# Designing a minibinder for a Sphingomonadaceae acyl-CoA ligase

This site on an acyl-CoA ligase from Sphingomonadaceae poses a mixed chemical problem. A binder has to satisfy the backbone of an exposed strand, cover neighboring surfaces rich in proline, alanine and leucine, and accommodate charged side chains of both signs.

Target sequence: MKLSDPLFGDVELRPIDHVLLRGNPTHPALDGRSGCHDFSELEQALARLAGWLAGFGLERGARVASWIAKGPVAALMPLAAPRAGLVHVPINPLLKHAQVAHILSDSGAALLIGTAARLDTLGEGDVPSGCHLHPEGDAAAAMRGGRG

Starting binder, 71 residues: EEFLRALLEQVEVTVRPTTNPDIAVVRFFSEDLGIDAEKYVNAEDFDEDDEEDLLEALEMVQGDLIDYLQQ

This is the structural model for those sequences.
Amino acid sequence: MKLSDPLFGDVELRPIDHVLLRGNPTHPALDGRSGCHDFSELEQALARLAGWLAGFGLERGARVASWIAKGPVAALMPLAAPRAGLVHVPINPLLKHAQVAHILSDSGAALLIGTAARLDTLGEGDVPSGCHLHPEGDAAAAMRGGRG
Amino acid sequence: EEFLRALLEQVEVTVRPTTNPDIAVVRFFSEDLGIDAEKYVNAEDFDEDDEEDLLEALEMVQGDLIDYLQQ
Repeated sequence: MKLSDPLFGDVELRPIDHVLLRGNPTHPALDGRSGCHDFSELEQALARLAGWLAGFGLERGARVASWIAKGPVAALMPLAAPRAGLVHVPINPLLKHAQVAHILSDSGAALLIGTAARLDTLGEGDVPSGCHLHPEGDAAAAMRGGRG
Repeated sequence: EEFLRALLEQVEVTVRPTTNPDIAVVRFFSEDLGIDAEKYVNAEDFDEDDEEDLLEALEMVQGDLIDYLQQ
């Protein structure tokens, strides 16, 4: 257990404490459908995704962009990236390659996670030389503890 | 909605322009909540002094998690 916050009145508000939102499973009074095993599975998925991101060895504050549709990866990236010391750059999945290219250039993103179909729309001129592309499936596999 | 409004009160919000005058960037940051995101927005449709625009941008950043947990 880390000594991250000695103030007992302010519960440690890490990304996983975010599941204390309405309907969250951290208290016994919550709906049984969202019980402790769902909470534990979410925490593990988040930790795995953050670890996967940290494994790239990026500088603290580097940008990781996500250009994907709604789903487990999209849901956890906003929490996983900050946990890995990164800044999340969510990209509207409806944007076209030129708009995405501008975002990557402006943000200086070191990493772009996208669906294979979306990544295929990017030409070499759309991706800055310092930005590496990864299909969403790699992130999803990491979340599951995946043997890819 | 009331959750997003409460969240907005606890995050630091900064807005910066890009080289494209039609596009701006809204950064939402809270070390305590573990939030650090930059949302690219259409500058024409976004007023940084308008709470409703801020809530809409924040919803785009965090709304997917809420939907995921409510399934």

Every structure and outcome here reflects a computed view of the interface, and none comes from an experiment.

At the start, D36 and E38 in the binder's third strand form backbone hydrogen bonds with target H88. Binder Y40 lies against target V89, I103, D106 and S107, while the binder's second helix meets target V19, K70, P72 and A75. Replacements carry forward only when a round improves on the running best.

## Round 1: K39V, V61F

K39V and V61F leave the ranking about level, so the starting design remains the running best. Binder V39 in strand 3 settles against target P90, and F61 in helix 2 against target P78, firming up marginal contacts. The binder shifts and gains packing elsewhere too, yet the added contact brings no clear advantage.

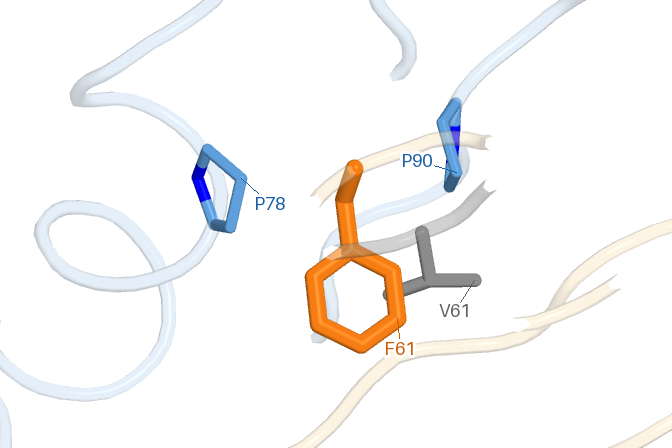
V61F near target P78 and P90, with the old side chain gray, the new one orange and target residues blue. Each close-up shows one of several predicted models, with close polar atoms joined by dashes; the text goes by what most predictions agree on, which may be fewer bonds.

## Round 2: D32Y, Y68I

With D32Y and Y68I, the design ranks far worse. Binder Y68 in helix 2 originally covers target P72 and A75, whereas loop residue D32 has no stable partner. The variant cannot be placed reliably, leaving the damage unexplained.

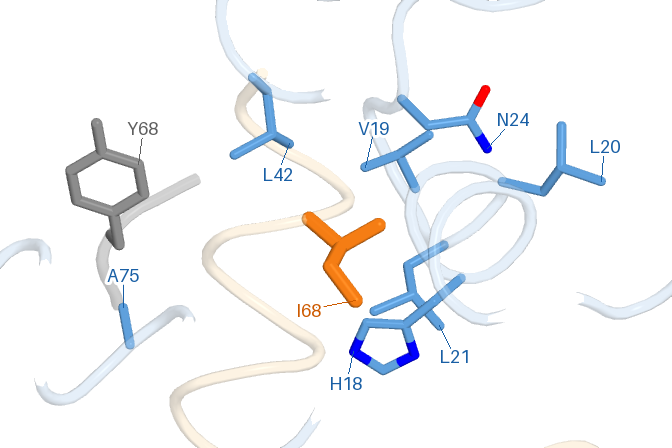
Y68I superimposed on the earlier pose, near target V19, L20, L42 and A75.

## Round 3: N20D, Y40W

N20D and Y40W are predicted to impair binding. Beforehand, binder loop residue N20 touches target H102, and Y40 hydrogen-bonds to target D106 and the S107 backbone. Tryptophan is larger and lacks tyrosine's hydroxyl, so it may fit poorly, although no dependable pose emerges to confirm this.

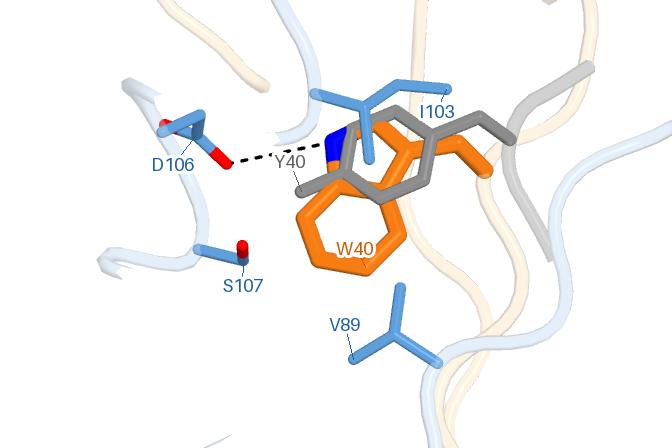
Y40W beside target V89, I103, D106 and S107.

## Round 4: D36P, D64Y

The pair D36P and D64Y ranks worse, and its placement is uncertain. In the running best, binder D36 pairs with target H88 and touches P82 and V87, while binder D64 rests on target A75. Proline lacks a backbone NH and could disrupt strand pairing, though a bulky tyrosine in helix 2 may also contribute.

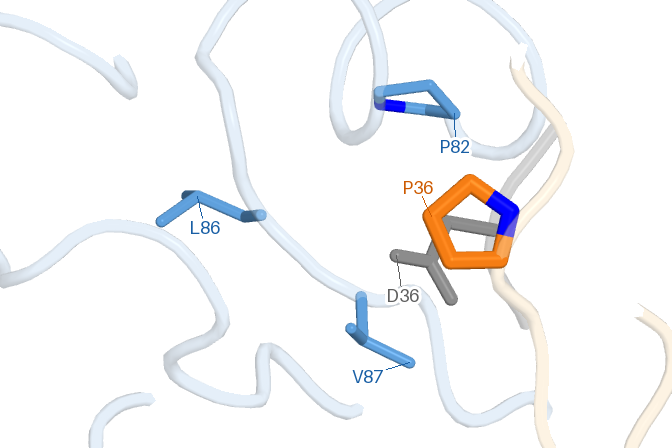
D36P beside target P82, L86 and V87.

## Round 5: I23M, L33T, D64E, Y68G

Together, I23M, L33T, D64E and Y68G make little difference to the ranking. In a shifted pose, binder M23 in strand 2 keeps target H102 and adds Q99, loop residue T33 grazes target G23 and N24, and E64 trades target A75 for K70. Binder G68 gives up the tyrosine's packing, suggesting that this ring is dispensable, at least in this combination.

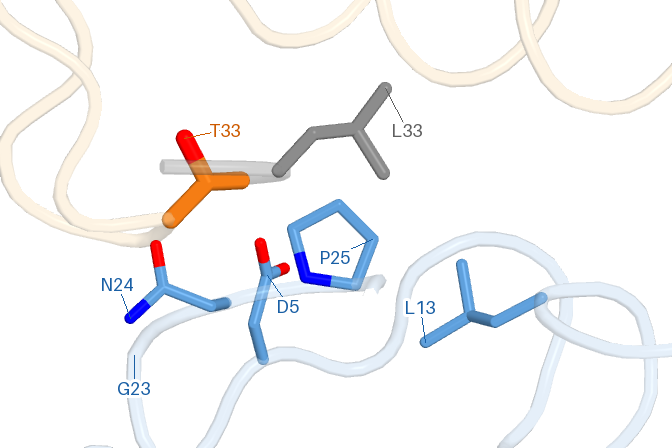
L33T near target G23, N24 and P25.

## Round 6: N20D, D64P

Predicted binding is essentially unchanged by N20D and D64P. Binder D20 still touches target H102, and position 64 moves from target A75 to A74. Tolerance of N20D here points toward Y40W as the likelier problem in round 3.

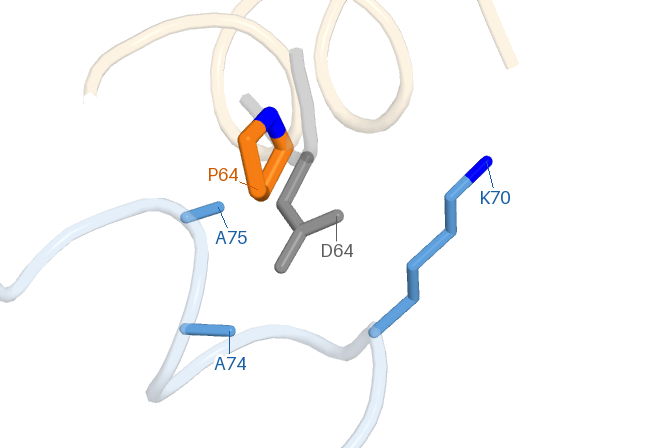
D64P beside target K70, A74 and A75.

## Round 7: E38D, Q62M

E38D and Q62M are predicted to stabilize the complex, and both enter the running best. The shorter binder D38 loses packing against target V87 but retains the salt bridge to R63 and the backbone bond to H88. In helix 2, where Q62 only brushes target P78, M62 reaches target L20 as the pose adjusts. A flexible nonpolar side chain plausibly suits that surface, but the two effects cannot be separated.

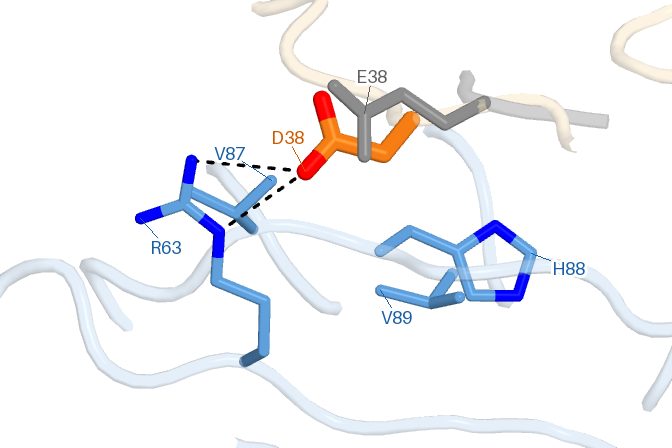
E38D with target R63, V87, H88 and V89.

## Round 8: L33E, G34P, L65R, L69D

Combining L33E, G34P, L65R and L69D gives a design that ranks worse. Binder P34 gains contact with target L79, while E33 finds no partner. In helix 2, position 65 loses target A75 and L79, position 69 loses target L42, and D67 loses its salt bridge to target K70. Putting charges where leucines cover a nonpolar surface is a likely cause.

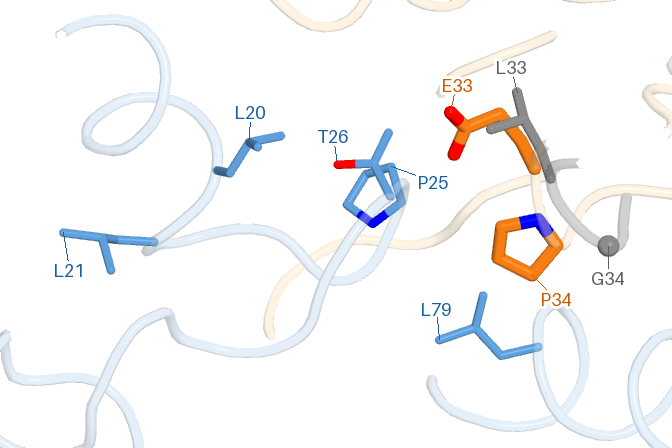
G34P and L33E near target L20, L21, P25 and L79.

## Round 9: A37T, D38P

A37T with D38P is predicted to destabilize the complex. Binder position 37 slides from target H88 to P90, and P38 lies against target V87 and V89 without the R63 salt bridge. Both backbone bonds to target H88 disappear, consistent with proline disrupting strand pairing. New contacts with target F8 and I16 apparently do not compensate.

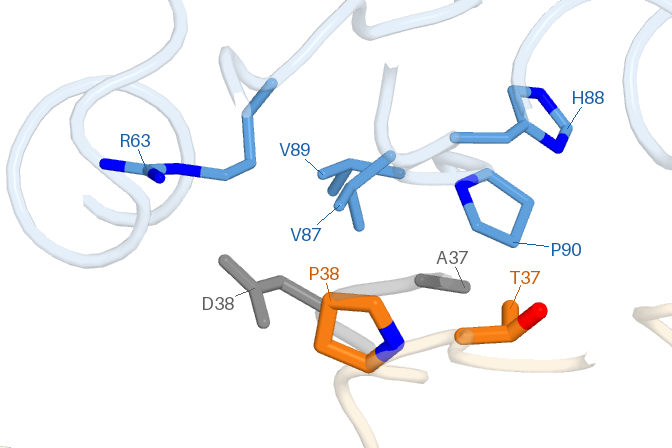
D38P and A37T with target R63, V87, H88, V89 and P90.

## Round 10: D32L, I35L, I66L, L69W

The ranking is far worse after D32L, I35L, I66L and L69W. Of the original binder residues, only L69 makes a firm contact, with target L42. Tryptophan may be too large there, but the variant has no reliable pose. This round and round 2 both make binder D32 hydrophobic, another possible cause.

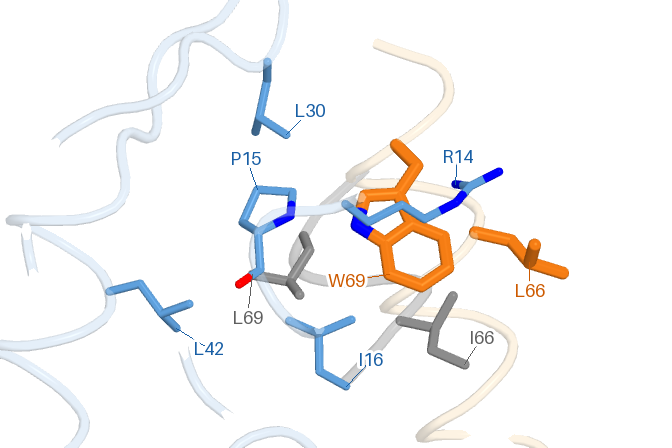
L69W and I66L superimposed on the earlier pose, near target R14, P15, I16 and L42.

## Round 11: F3T, Q70M

F3T and Q70M rank on a par with the running best. Binder position 3 in helix 1 has no lasting contact before or after, and M70 loses a glancing contact with target R14. A shift brings binder M62 onto target P78 without evident benefit.

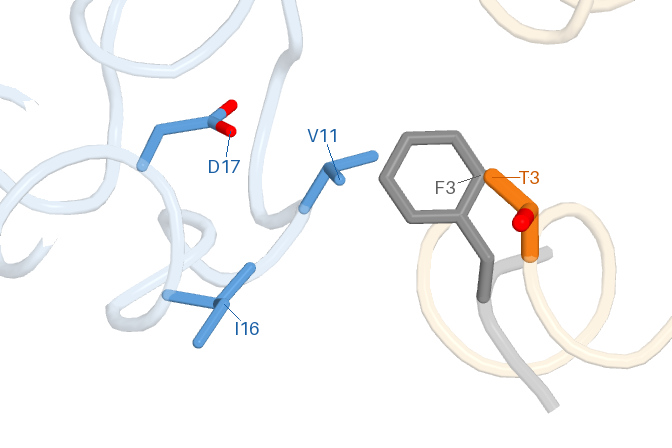
F3T near target V11, I16 and D17.

## Round 12: D32N, D38V

Introducing D32N and D38V is predicted to impair binding. Binder V38 keeps the backbone bond to target H88 and touches V87 and V89, but cannot form the R63 salt bridge. Removing a polar partner from that arginine may be costly. Binder N32, which skims target P15 and H18 in the shifted pose, could also be responsible.

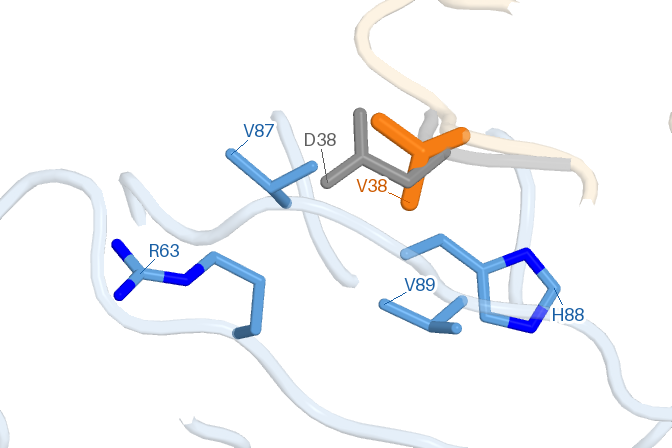
D38V with target R63, V87, H88 and V89.

## Round 13: F3I, Q70M

The ranking holds roughly steady with F3I and Q70M. The pose moves, but neither new residue engages the target. As in round 11, these positions near the binder's ends seem to contribute little.

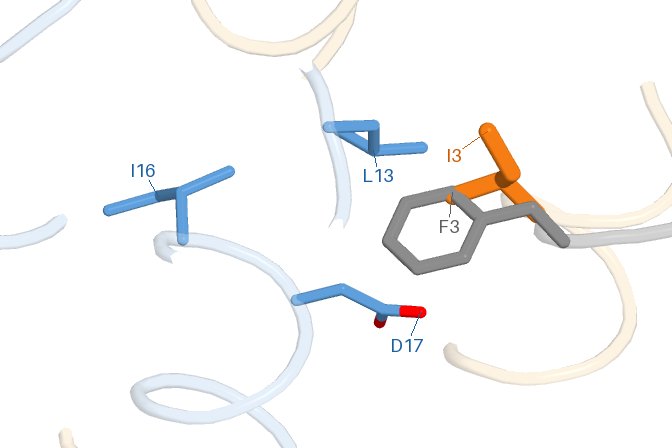
F3I near target L13, I16 and D17.

## Round 14: D38N, L65F

D38N and L65F have little net effect on predicted binding. Binder N38 keeps its backbone bond to target H88 but loses the salt bridge. Binder F65 adds target L42 and L76 to its contacts with A75 and L79, while L69 loses its packing on target L42. A gain may be cancelling a loss, or both replacements may be nearly neutral.

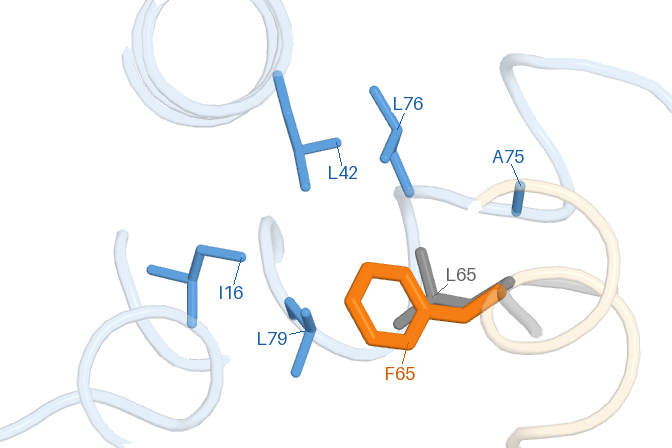
L65F near target L42, A75, L76 and L79, with the old binder superimposed on the new pose.

## Round 15: F3N, A37F

The variant carrying F3N and A37F ranks worse. Binder F37 touches target H88 just as alanine does, and N3 lightly brushes the target from V19 to G23. Helix 2 even gains packing against target P78 and P90, so the contacts do not explain the decline.

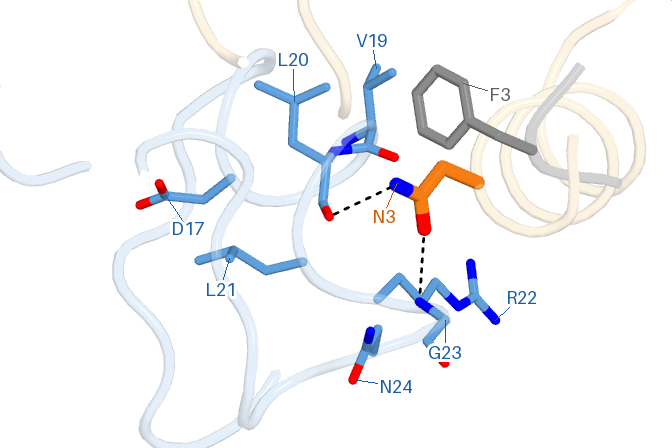
F3N near target V19, L20, L21, R22 and G23.

## Round 16: Q10R, T18S, K39M, L65F

Q10R, T18S, K39M and L65F are predicted to improve binding, and all carry forward. Binder M39 packs against target P90, which lysine only grazes, and F65 adds target L20 and L76 to A75 and L79. Binder S18 keeps the hydrogen bond to target H102 but stops packing against D106, which now hydrogen-bonds to binder T19. Binder R10 makes no stable contact.

The shift also loosens binder L69 from target L42 and puts binder R16 near the like-charged target R63. Broader nonpolar coverage and the new hydrogen bonds may outweigh these costs, though no single replacement can be credited.

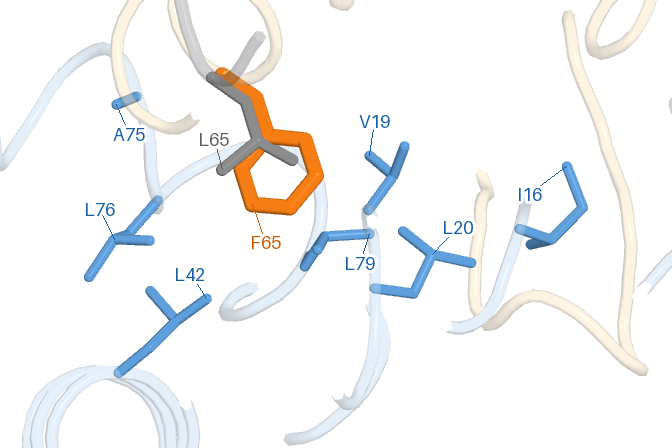
L65F among target L20, A75, L76 and L79.

## Round 17: D22K, L69I

With D22K and L69I, the design ranks better and becomes the running best. Binder loop position 22 has no steady partner with either charge, and I69 adds only a faint touch of target V19 to a marginal one with L42. The pose shifts, but these contacts offer no clear explanation.

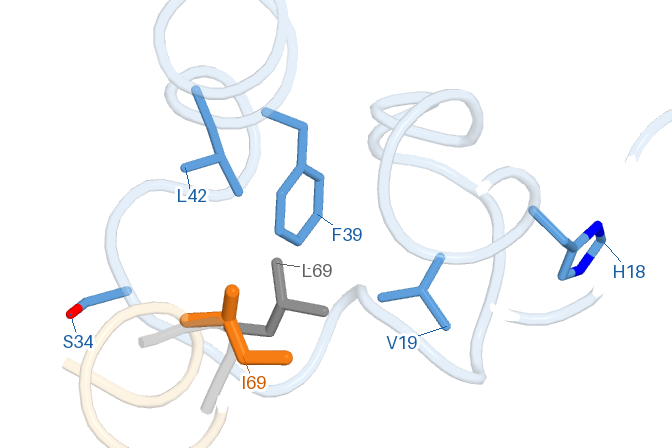
L69I near target H18, V19 and L42.

## The final design

The round 17 design is the overall best and ranks far better than the start, with a confidently predicted interface. It carries Q10R, T18S, D22K, E38D, K39M, Q62M, L65F and L69I.

Final sequence: EEFLRALLERVEVTVRPSTNPKIAVVRFFSEDLGIDADMYVNAEDFDEDDEEDLLEALEMVMGDFIDYIQQ

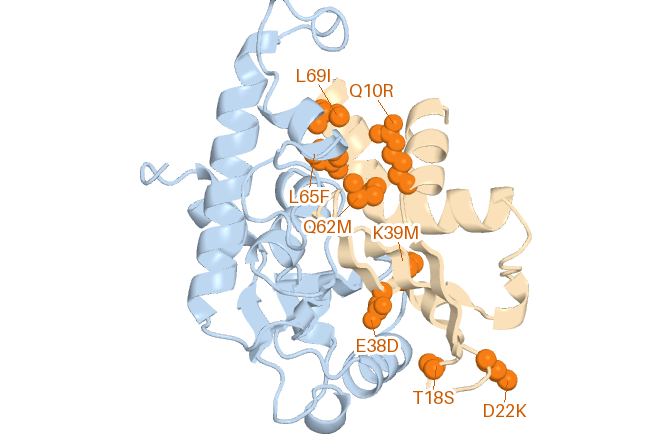
The final complex, with the target pale blue, the binder pale orange and side chains that differ from the start as orange spheres.

## What this target wants from a binder

The predictions favor a binder strand whose positions 36 and 38 pair with the backbone of target H88. Binder position 38 appears to suit a polar side chain, with aspartate facing target R63 in the best design. Methionine at binder position 39 covers target P90, and tyrosine at 40 combines packing with hydrogen bonds to target D106 and S107. Small hydroxyl-bearing residues at binder positions 18 and 19 bond to target H102 and D106.

Along helix 2, the favored design puts nonpolar M62 on target P78 and F65 on target I16, A75, L76 and L79, with an acidic D67 beside target K70. Designs rank worse when they include proline at binder position 36 or 38, valine at 38, phenylalanine at 37, tryptophan at 40 or 69, charges at 65 and 69, or a replacement of D32. Each of these comes with other changes, so they are choices to avoid provisionally.